The target is arginyl-tRNA synthetase from a Flavobacteriaceae bacterium.

Target sequence: MLRNVSYKNEKQELEINELVGKPFGLFKRIKEGGVGSGKLLITKADKDIENLLILDHNLNYCNIEMRPNGIIVYFRVLLETYAIIIPYYKLVIFKVDAQEYTLNIDQKFVKIKVKGKGNHGFFRRIMEQKAIDYDKYKIN

Starting antibody Fv, numbered sequentially along each chain: VH: EVQLQQSGAELVRPGASVKLSCTASGFSFTFDVIHWVKQRPEQGLEWIGRIFPEIGRTRYAPKFQDKATITADTSSNTAYLQLSSLTSEDTAVYYCTRGDLNLDNTKEYWGQGTTLTVSS VL: DIQMTQTTSSLSASLGDRVTISCRASQDISNNLNWYQQKPDGTVKLLIYYTNKLQSGVPSRFSGSGSGTDYSLTISNLEQEDIATYFCQQNKLYPFTFGGGTKLEIK

Here is the predicted structure of the unmutated complex.
């Protein structure tokens, strides 16, 4: 789900919370090394996302926020902030090489270049949450 | 080309242990789910369990909980199935598979199978 | 455990025919039903997932249907390469379980 999140919108916040859960509490954010990634570079994406990214001549950086039931990928286009909201059950992560990940969402994708052990560790933590969610409905 | 290549046929005696391997080429294991499946000649397919290789998280069918151990080595793109205290009931072909079965954009791949024979 | 039953163990049909292979679950599996093809050489591939969704690269002559406990695989316009054993599998609850298989032969 792609949304413009530049302005506070209570209806949109409820929609996002239904898809991926409410933000984690402050304790989890501090103790577990935070629930957000550092700065990441988008190298390629599907057409609708690339059409937005082309409008900005700066490097296409993003940040990822972890939620209980999914992730949110934030990126800026000029003065506006966009979000890709991805439930874990729709998320597939491929590691294309040592520094590049592909996030697949149904039939769409975003390729992201990742630097630093902290950001690679964040992707491992996403995978841990996805694995928990994968099992959640198959046990009983 | 994406492939899962499994280790060769094994002939072992009852009471022994064996470790079967499944190596990926053409992709990285890191964020995949790897399943192991048993097939006996007169019986159908049995799901043994699965692993998330990057995090080492496993799940087993109850029947295999005390029989099988699934591990992975992401540096070699290899998953392993270890079977212990072998009996004639362990004689089967063992397959590894790759793919998330619930996603439209994930193609599922199967290895060629490894024949295990447990004989006195 | 959820039992998966394929009452027909073998079928014989002619090239160009339309065949239907049945699969029944011991309880509701809410469309969490996959179909696999195993060729005589042992090669296995996924054909259909989530009851009726074709895996990438699978010919459109394969289709799936069903709900609740009753599911079927339909193969239209049979071709020589369709000689195989077909298995259903549920992935609603652990442990995942397979049907006993239906062997398809072409006259």
């Amino acid at each position: 789900m792609l949304r413009n999140v530049s302005y506070k919108n209570e209806k949109q916040e409820l929609e996002i919370n239904e898809l991926v859960g409410k933000p984690f509490g402050l304790f989890k954010r501090i103790k577990e090394g935070g629930v957000g990634s550092g700065k990441l570079l988008i190298t390629k994406a599907d057409k609708d996302i690339e059409n937005l990214l082309i409008l900005d001549h700066n490097l296409n950086y993003c940040n990822i926020e972890m939620r209980p039931n999914g992730i949110i990928v934030y990126f800026r286009v000029l003065l506006e902030t966009y979000a890709i909201i991805i439930p874990y059950y729709k998320l597939v992560i491929f590691k294309v090489d040592a520094q590049e990940y592909t996030l697949n969402i149904d039939q769409k994708f975003v390729k992201i270049k990742v630097k630093g052990k902290g950001n690679h560790g964040f992707f491992r933590r996403i995978m841990e949450q996805k694995a928990i969610d994968y099992d959640k409905y198959k046990i009983n | 080309e994406v492939q899962l290549q499994q280790s060769g046929a094994e002939l072992v005696r009852p009471g022994a242990s064996v470790k079967l391997s499944c190596t990926a080429s053409g992709f990285s294991f890191t964020f995949d789910v790897i399943h192991w499946v048993k097939q006996r000649p007169e019986q159908g397919l049995e799901w043994i369990g699965r692993i998330f290789p990057e995090i080492g998280r496993t799940r087993y069918a109850p029947k295999f909980q005390d029989k099988a151990t699934i591990t992975a080595d992401t540096s070699s793109n290899t998953a392993y199935l270890q079977l212990s205290s072998l009996t004639s009931e362990d004689t089967a072909v063992y397959y590894c598979t790759r793919g998330d079965l619930n996603l439209d954009n994930t193609k599922e791949y199967w290895g060629q199978g490894t024949t295990l024979t447990v004989s006195s | 455990d959820i039992q998966m039953t394929q009452t027909t163990s073998s079928l014989s049909a002619s090239l160009g025919d339309r065949v239907t292979i049945s699969c029944r679950a011991s309880q509701d599996i809410s469309n969490n039903l996959n179909w696999y093809q195993q060729k005589p050489d042992g090669t296995v591939k996924l054909l259909i997932y989530y009851t009726n969704k074709l895996q990438s690269g699978v010919p459109s002559r394969f289709s799936g249907s069903g709900s609740g406990t009753d599911y079927s695989l339909t193969i239209s316009n049979l071709e020589q390469e369709d000689i195989a054993t077909y298995f259903c599998q549920q992935n609603k609850l652990y442990p995942f379980t397979f049907g006993g298989g239906t062997k398809l032969e072409i006259k």

None of these binders has been made or assayed, so every structure and every effect on binding is a computed prediction.

The first candidate, light Q55H, is predicted to leave binding essentially unchanged. Neither glutamine nor histidine at this CDR-L2 position keeps a steady hold on the target. Elsewhere, heavy Glu54 meets target Met127 and heavy Asn102 hydrogen-bonds to the backbone of target Ile93, without evident benefit. The starting design remains the incumbent, the best design so far.

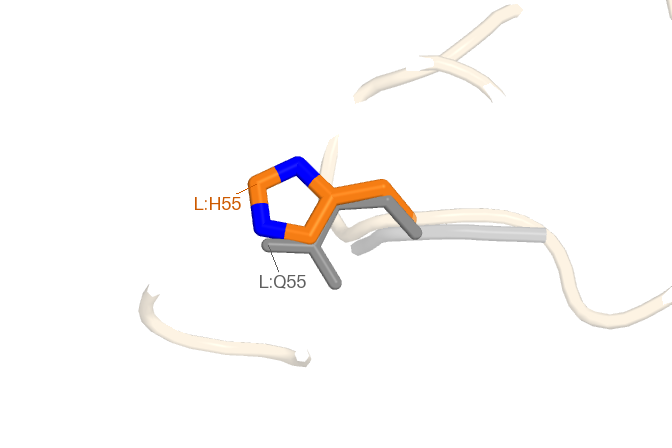
Light Q55H, with the old side chain in gray and the new in orange; target residues, blue in these close-ups, are too distant to appear here. In every panel, a dashed line is a polar contact in that particular model; only those that persist from model to model count as bonds in the text.

Heavy N105F also makes no appreciable difference to predicted binding. The asparagine in CDR-H3 has no lasting target contact, whereas phenylalanine lies against target Val92. A new hydrophobic contact does not guarantee a gain, and the mutation is not kept.

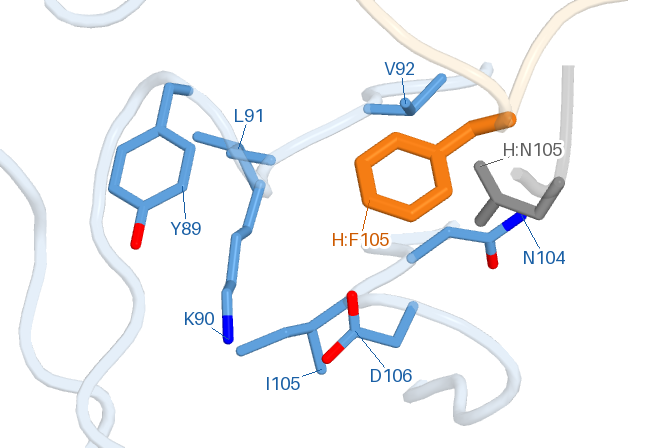
Heavy N105F with target Tyr89, Lys90, Leu91 and Val92 among the nearby residues.

With light K92Y, predicted binding again holds level. Lysine and tyrosine both merely graze target Tyr137 and Lys138, which suggests that this CDR-L3 side chain contributes little. Light Phe96 picks up a contact with target Tyr134, but the incumbent stands.

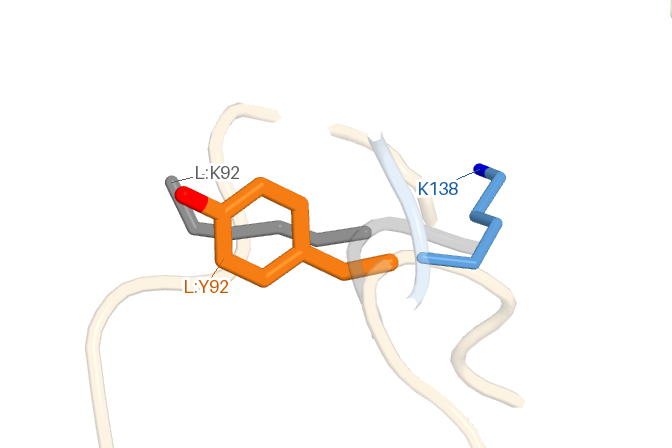
Light K92Y beside target Lys138.

Light Y94K is predicted to weaken binding greatly. This CDR-L3 tyrosine hydrogen-bonds to target Asp135, rests against Asp135 and Lys138, and shares a backbone-to-backbone hydrogen bond with Lys138. With lysine, no reliable bound arrangement emerges. Although lysine could in principle pair with the aspartate, it probably cannot replace the ring's packing, and it brings positive charge near target Lys138. The tyrosine stays.

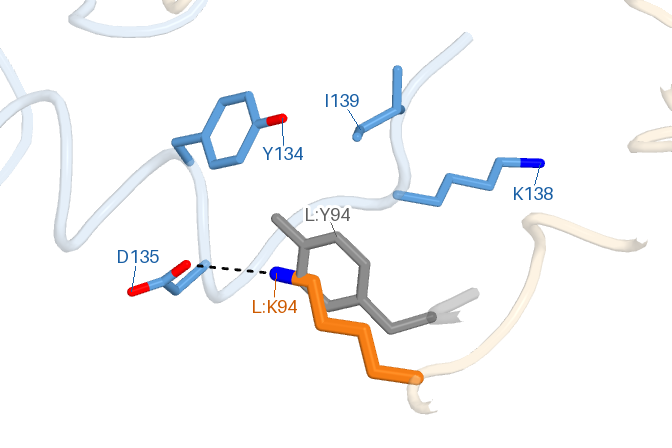
Light Y94K with target Tyr134, Asp135, Lys138 and Ile139.

Next door, light L93F is expected to weaken binding. Leucine sits against target Lys138, whose long hydrocarbon stem offers a nonpolar surface. The phenylalanine variant cannot be placed on the target with confidence, so we can only infer that a larger, rigid ring fits poorly here. It is set aside.

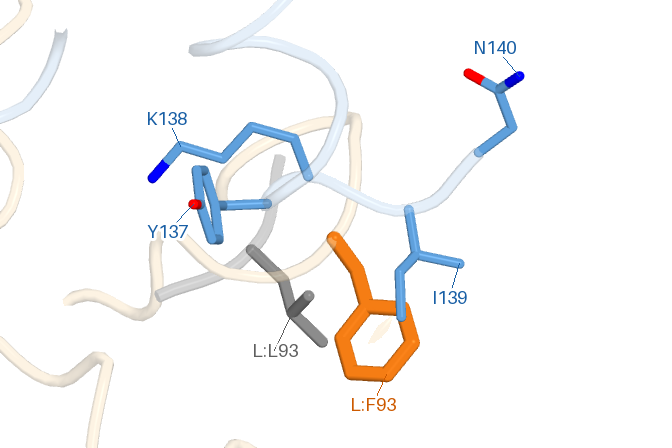
Light L93F with target Tyr137, Lys138, Ile139 and Asn140.

The next candidate combines heavy S28P, I55M, L103Y and K107R, and is predicted to strengthen binding. In CDR-H2, heavy Met55 keeps the isoleucine's contact with target Glu128 and adds Ala131. In CDR-H3, heavy Leu103 only brushes target Tyr89, whereas the new tyrosine settles on Val92. Its neighbor, heavy Asn102, gains a hydrogen bond to the backbone of target Ile93. Heavy positions 28 and 107 have no steady target contact before or after. Better engagement of the target's strand at Val92 and Ile93 is a plausible explanation, but no single mutation can take the credit. All four enter the new incumbent.

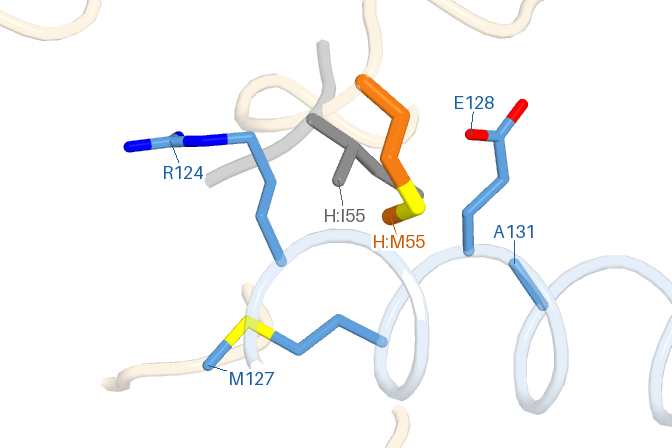
Heavy I55M with target Arg124, Met127, Glu128 and Ala131.

Heavy R59M is predicted to strengthen binding further. Both side chains at this CDR-H2 position lean on target Ile139, just beyond the helix. Methionine likely suits that hydrophobic partner because it offers a flexible, nonpolar surface without arginine's charge. Meanwhile heavy Arg57 gains contact with target Ile132, and heavy Phe31 loses contact with Ile93. This candidate becomes the incumbent.

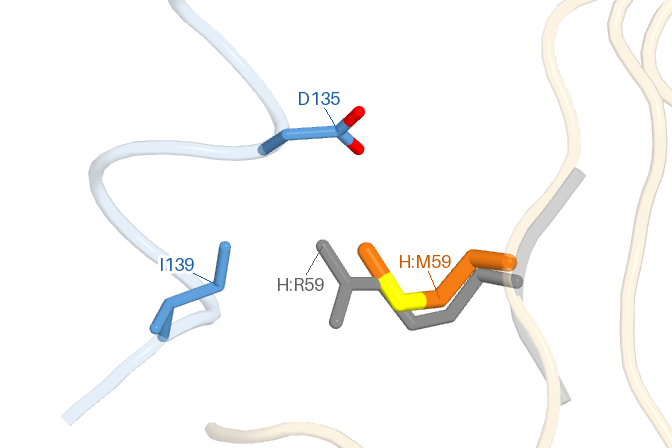
Heavy R59M with target Asp135 and Ile139.

Heavy M55I, which restores the starting residue, improves predicted binding. Methionine touches target Glu128 and Ala131, while isoleucine touches Glu128 and Met127. The compact, branched side chain may fit this part of the helix better. The result also suggests that the earlier group of four succeeded despite its methionine. Isoleucine is carried forward in the new incumbent.

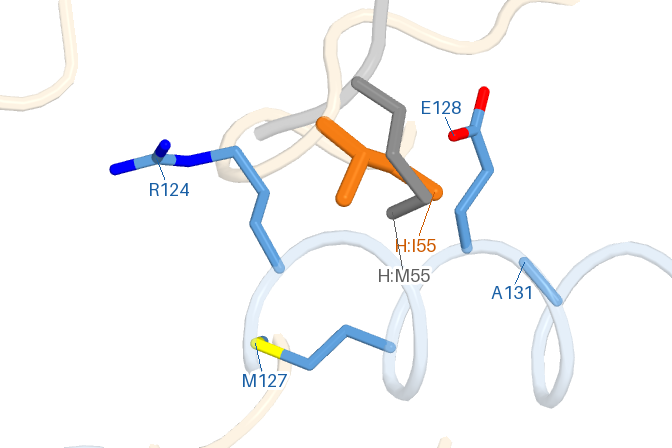
Heavy M55I with target Arg124, Met127, Glu128 and Ala131.

For light Y94F, the prediction is weaker binding. Phenylalanine preserves the packing against target Asp135 and Lys138 and the backbone bond to Lys138. Lacking the hydroxyl, however, it loses the hydrogen bond to Asp135, the likely source of the penalty. A new contact between heavy Arg57 and target Ala131 does not compensate, and tyrosine is retained.

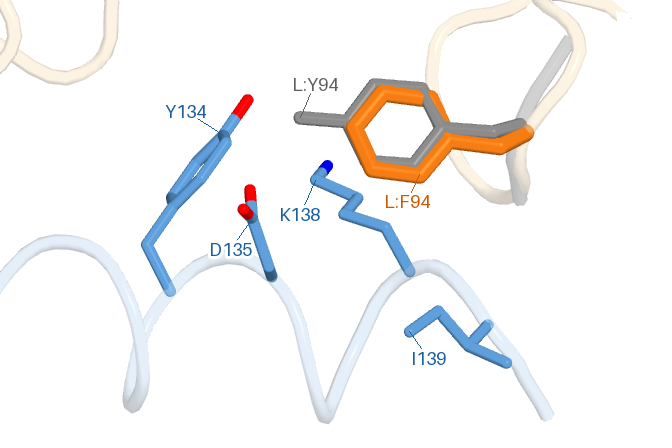
Light Y94F with target Tyr134, Asp135, Lys138 and Ile139.

Heavy M59I and N105Q, together with light L93D and Y94A, are predicted to weaken binding severely. No dependable complex is obtained, so only the old contacts can guide us. Heavy Met59 lies on target Ile139, heavy Asn105 skims Tyr134, and light Leu93 and Tyr94 both press on Lys138. Alanine removes the ring and hydroxyl that meet target Asp135, making it a reasonable suspect, though the four effects cannot be separated. None is adopted.

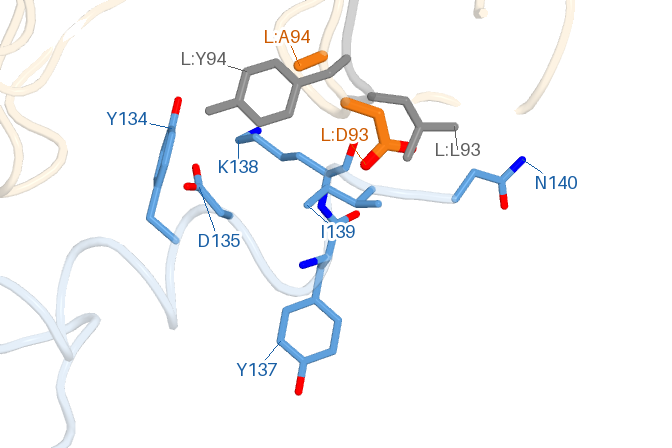
Light Y94A and L93D, overlaid on the incumbent's pose, with target Tyr134, Asp135 and residues Tyr137 to Asn140.

A candidate carrying heavy L101F and N102D with light K92Y and F96Y shows a large drop in predicted binding, and the antibody shifts on the target. In CDR-H3, heavy Leu101 lies across target Lys130, Ala131 and Tyr134. Phenylalanine gives up Tyr134, reaches Met127 and makes a hydrogen bond from its backbone to Lys130. Heavy Asn102 packs against target Val92 and bonds to the Ile93 backbone, but aspartate only grazes Tyr89 and Val92, perhaps because it lacks the amide's hydrogen-bond donor.

Light Tyr92 stays marginal, as the lysine is, and light Tyr96 trades packing on target Lys138 for a hydrogen bond to Tyr134. Heavy Phe31 also loses target Lys130, and heavy Glu54 loses Met127. The new bonds apparently fail to offset the disruption, whichever mutations cause it, and the incumbent holds.

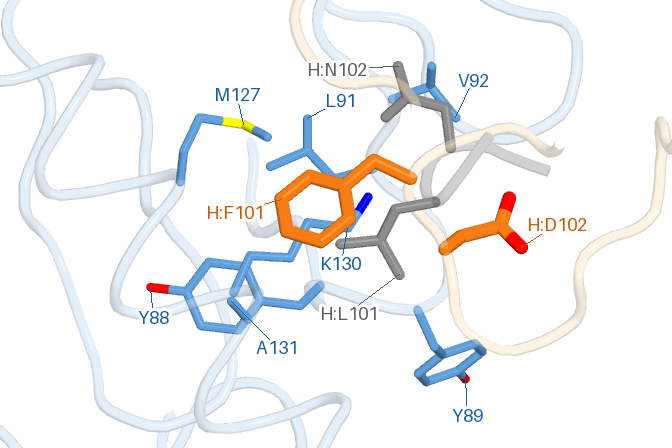
Heavy L101F and N102D with target residues including Tyr89, Val92, Met127, Lys130 and Ala131.

Heavy F31M, I55N and R57D, joined by light F96Y, are expected to weaken binding sharply. The variant has no trustworthy pose. In the incumbent, heavy Phe31 in CDR-H1 spans target Ile93, Met127 and Lys130, heavy Ile55 covers Met127 and Glu128, and light Phe96 meets Lys138. Heavy Arg57 rests on target Ile132 and forms a salt bridge with Asp135. Turning it into aspartate would put like charges together, while asparagine at heavy 55 would give up nonpolar surface. Either could contribute, but neither is tested alone. The set is discarded.

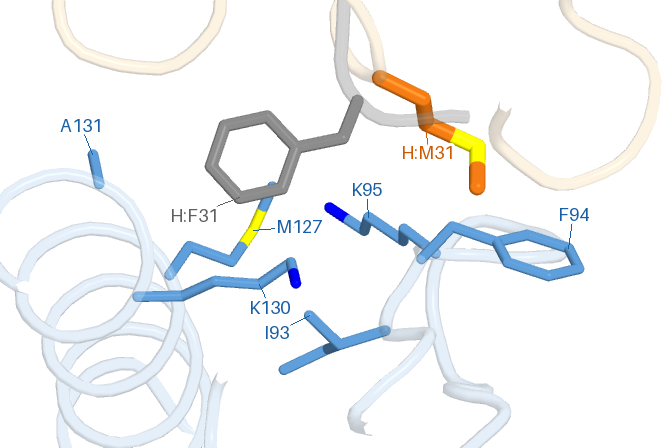
Heavy F31M, overlaid on the incumbent's pose, with target Ile93, Phe94, Lys95, Met127, Lys130 and Ala131.

Light Y94H is predicted to weaken binding substantially. Histidine keeps the tyrosine's packing and backbone bond with target Lys138, but loses both the hydrogen bond and the packing with Asp135. Its smaller ring probably falls short of the aspartate, which would explain why it fares worse than phenylalanine. The incumbent is unchanged.

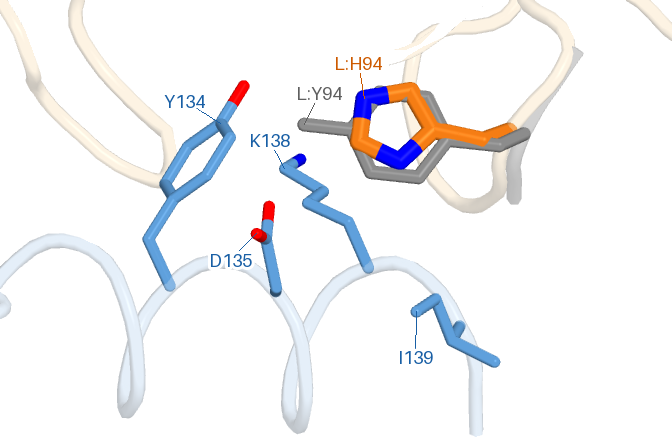
Light Y94H with target Tyr134, Asp135, Lys138 and Ile139.

Predicted binding weakens with light N91E. This CDR-L3 residue hydrogen-bonds to target Lys138 through its own backbone, and glutamate keeps that bond without adding a salt bridge. The contacts do not account for the loss. Asparagine stays.

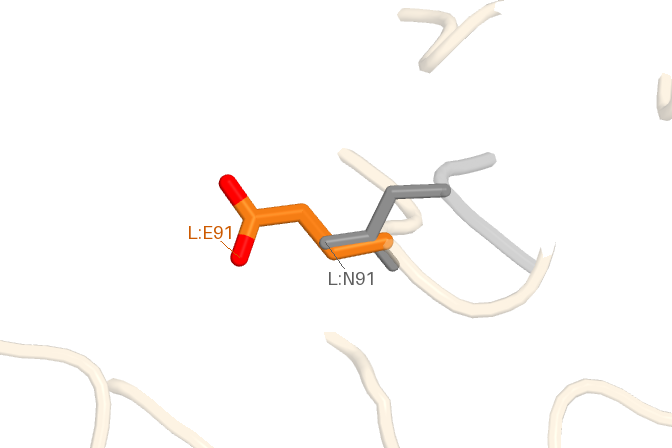
Light N91E, with no target residue near enough to be drawn.

Combining heavy R57Y and L101F with light Y94V and F96P gives far weaker predicted binding. No convincing pose is found. Tyrosine cannot make heavy Arg57's salt bridge to target Asp135, and valine cannot make light Tyr94's hydrogen bond to it. The mutations also alter heavy Leu101's fit against the helix and remove the light Phe96 ring from target Lys138. Losing two partners of Asp135 is a plausible cause, though individual blame cannot be assigned. The candidate is dropped.

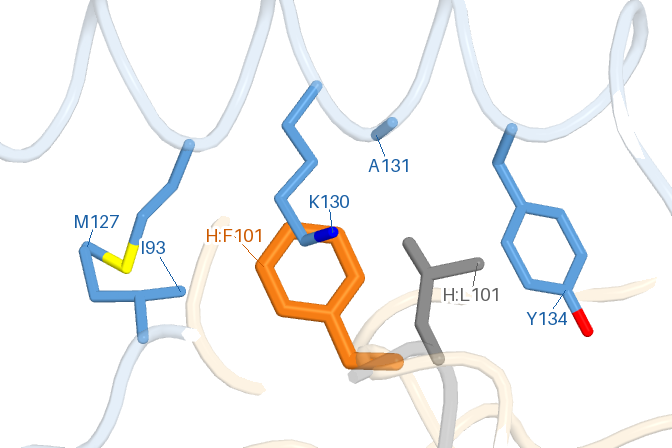
Heavy L101F with target Ile93, Met127, Lys130, Ala131 and Tyr134.

Heavy L101V alone is predicted to weaken binding greatly. Leucine reaches target Lys130, Ala131 and Tyr134, while valine, one carbon shorter, makes no steady contact. The antibody shifts: heavy Asn102 loses its hold on target Val92 and Ile93, heavy Arg57 leaves Ile132, and light Tyr94 gains Ile139. Leucine's particular length and shape appear to seat CDR-H3 and support the neighboring contacts, so it is kept.

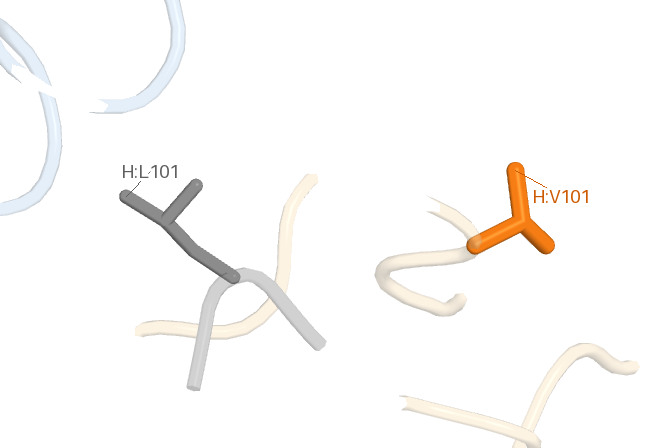
Heavy L101V, with no target residue close enough to be shown.

With light Y94W, predicted binding falls steeply, and no reliable pose remains. Tryptophan is aromatic and can donate a hydrogen bond, but it is bulkier than tyrosine and its donor sits elsewhere. It presumably cannot reproduce the fit against target Asp135 and Lys138. The incumbent stands.

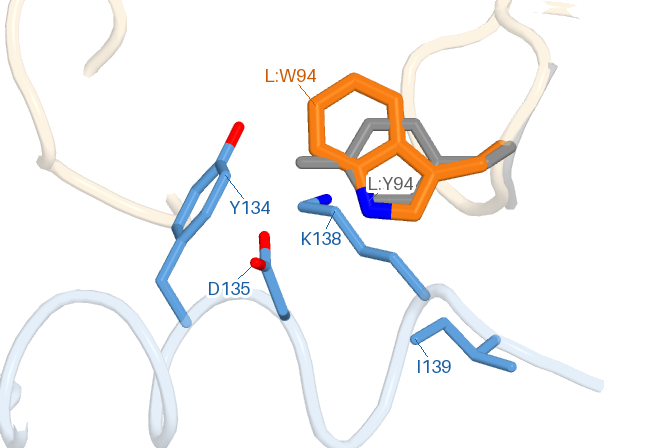
Light Y94W, overlaid on the incumbent's pose, with target Tyr134, Asp135, Lys138 and Ile139.

The best design overall is the incumbent established by heavy M55I. It differs from the start by heavy S28P, R59M, L103Y and K107R, has a confidently modelled interface, and is predicted to bind far more strongly.

Final sequence: VH: EVQLQQSGAELVRPGASVKLSCTASGFPFTFDVIHWVKQRPEQGLEWIGRIFPEIGRTMYAPKFQDKATITADTSSNTAYLQLSSLTSEDTAVYYCTRGDLNYDNTREYWGQGTTLTVSS VL: DIQMTQTTSSLSASLGDRVTISCRASQDISNNLNWYQQKPDGTVKLLIYYTNKLQSGVPSRFSGSGSGTDYSLTISNLEQEDIATYFCQQNKLYPFTFGGGTKLEIK

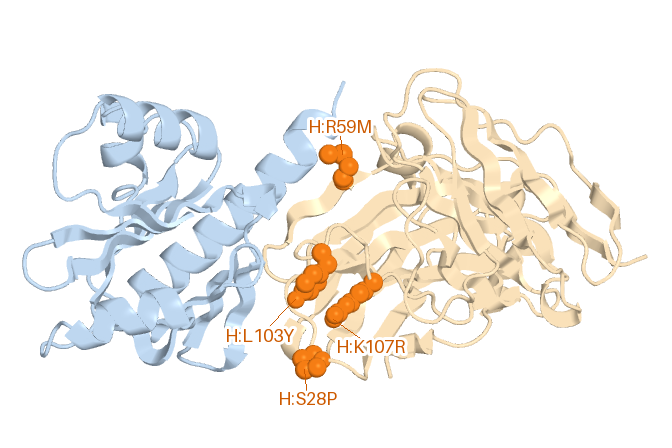
The final complex, with the target in pale blue, the binder in pale orange and the side chains that differ from the start as orange spheres.

The predictions favor a binder that follows the target's helix from Met127 to Lys138 and also holds the strand from Val92 to Phe94. Target Asp135 takes salt bridges from heavy Arg50 and Arg57 and a hydrogen bond from light Tyr94, where both the six-membered ring and its hydroxyl seem to matter. Target Lys138 is met by backbone hydrogen bonds from light Asn91 and Tyr94 and by packing from light Leu93, Tyr94 and Phe96.

Along the helix, the favored side chains are hydrophobic and closely sized: leucine at heavy 101, isoleucine at heavy 55, and methionine at heavy 59 against target Ile139. Heavy Phe31 and Phe52 supply aromatic packing. On the strand, the best design uses the amide of heavy Asn102 and the ring of heavy Tyr103, though neither is varied alone.

The predictions argue against replacing light Tyr94, shortening heavy Leu101, or placing phenylalanine at light 93 or glutamate at light 91. Combinations that remove heavy Arg57 also fare badly, while the single mutations tried at light 55, light 92 and heavy 105 offer no predicted gain.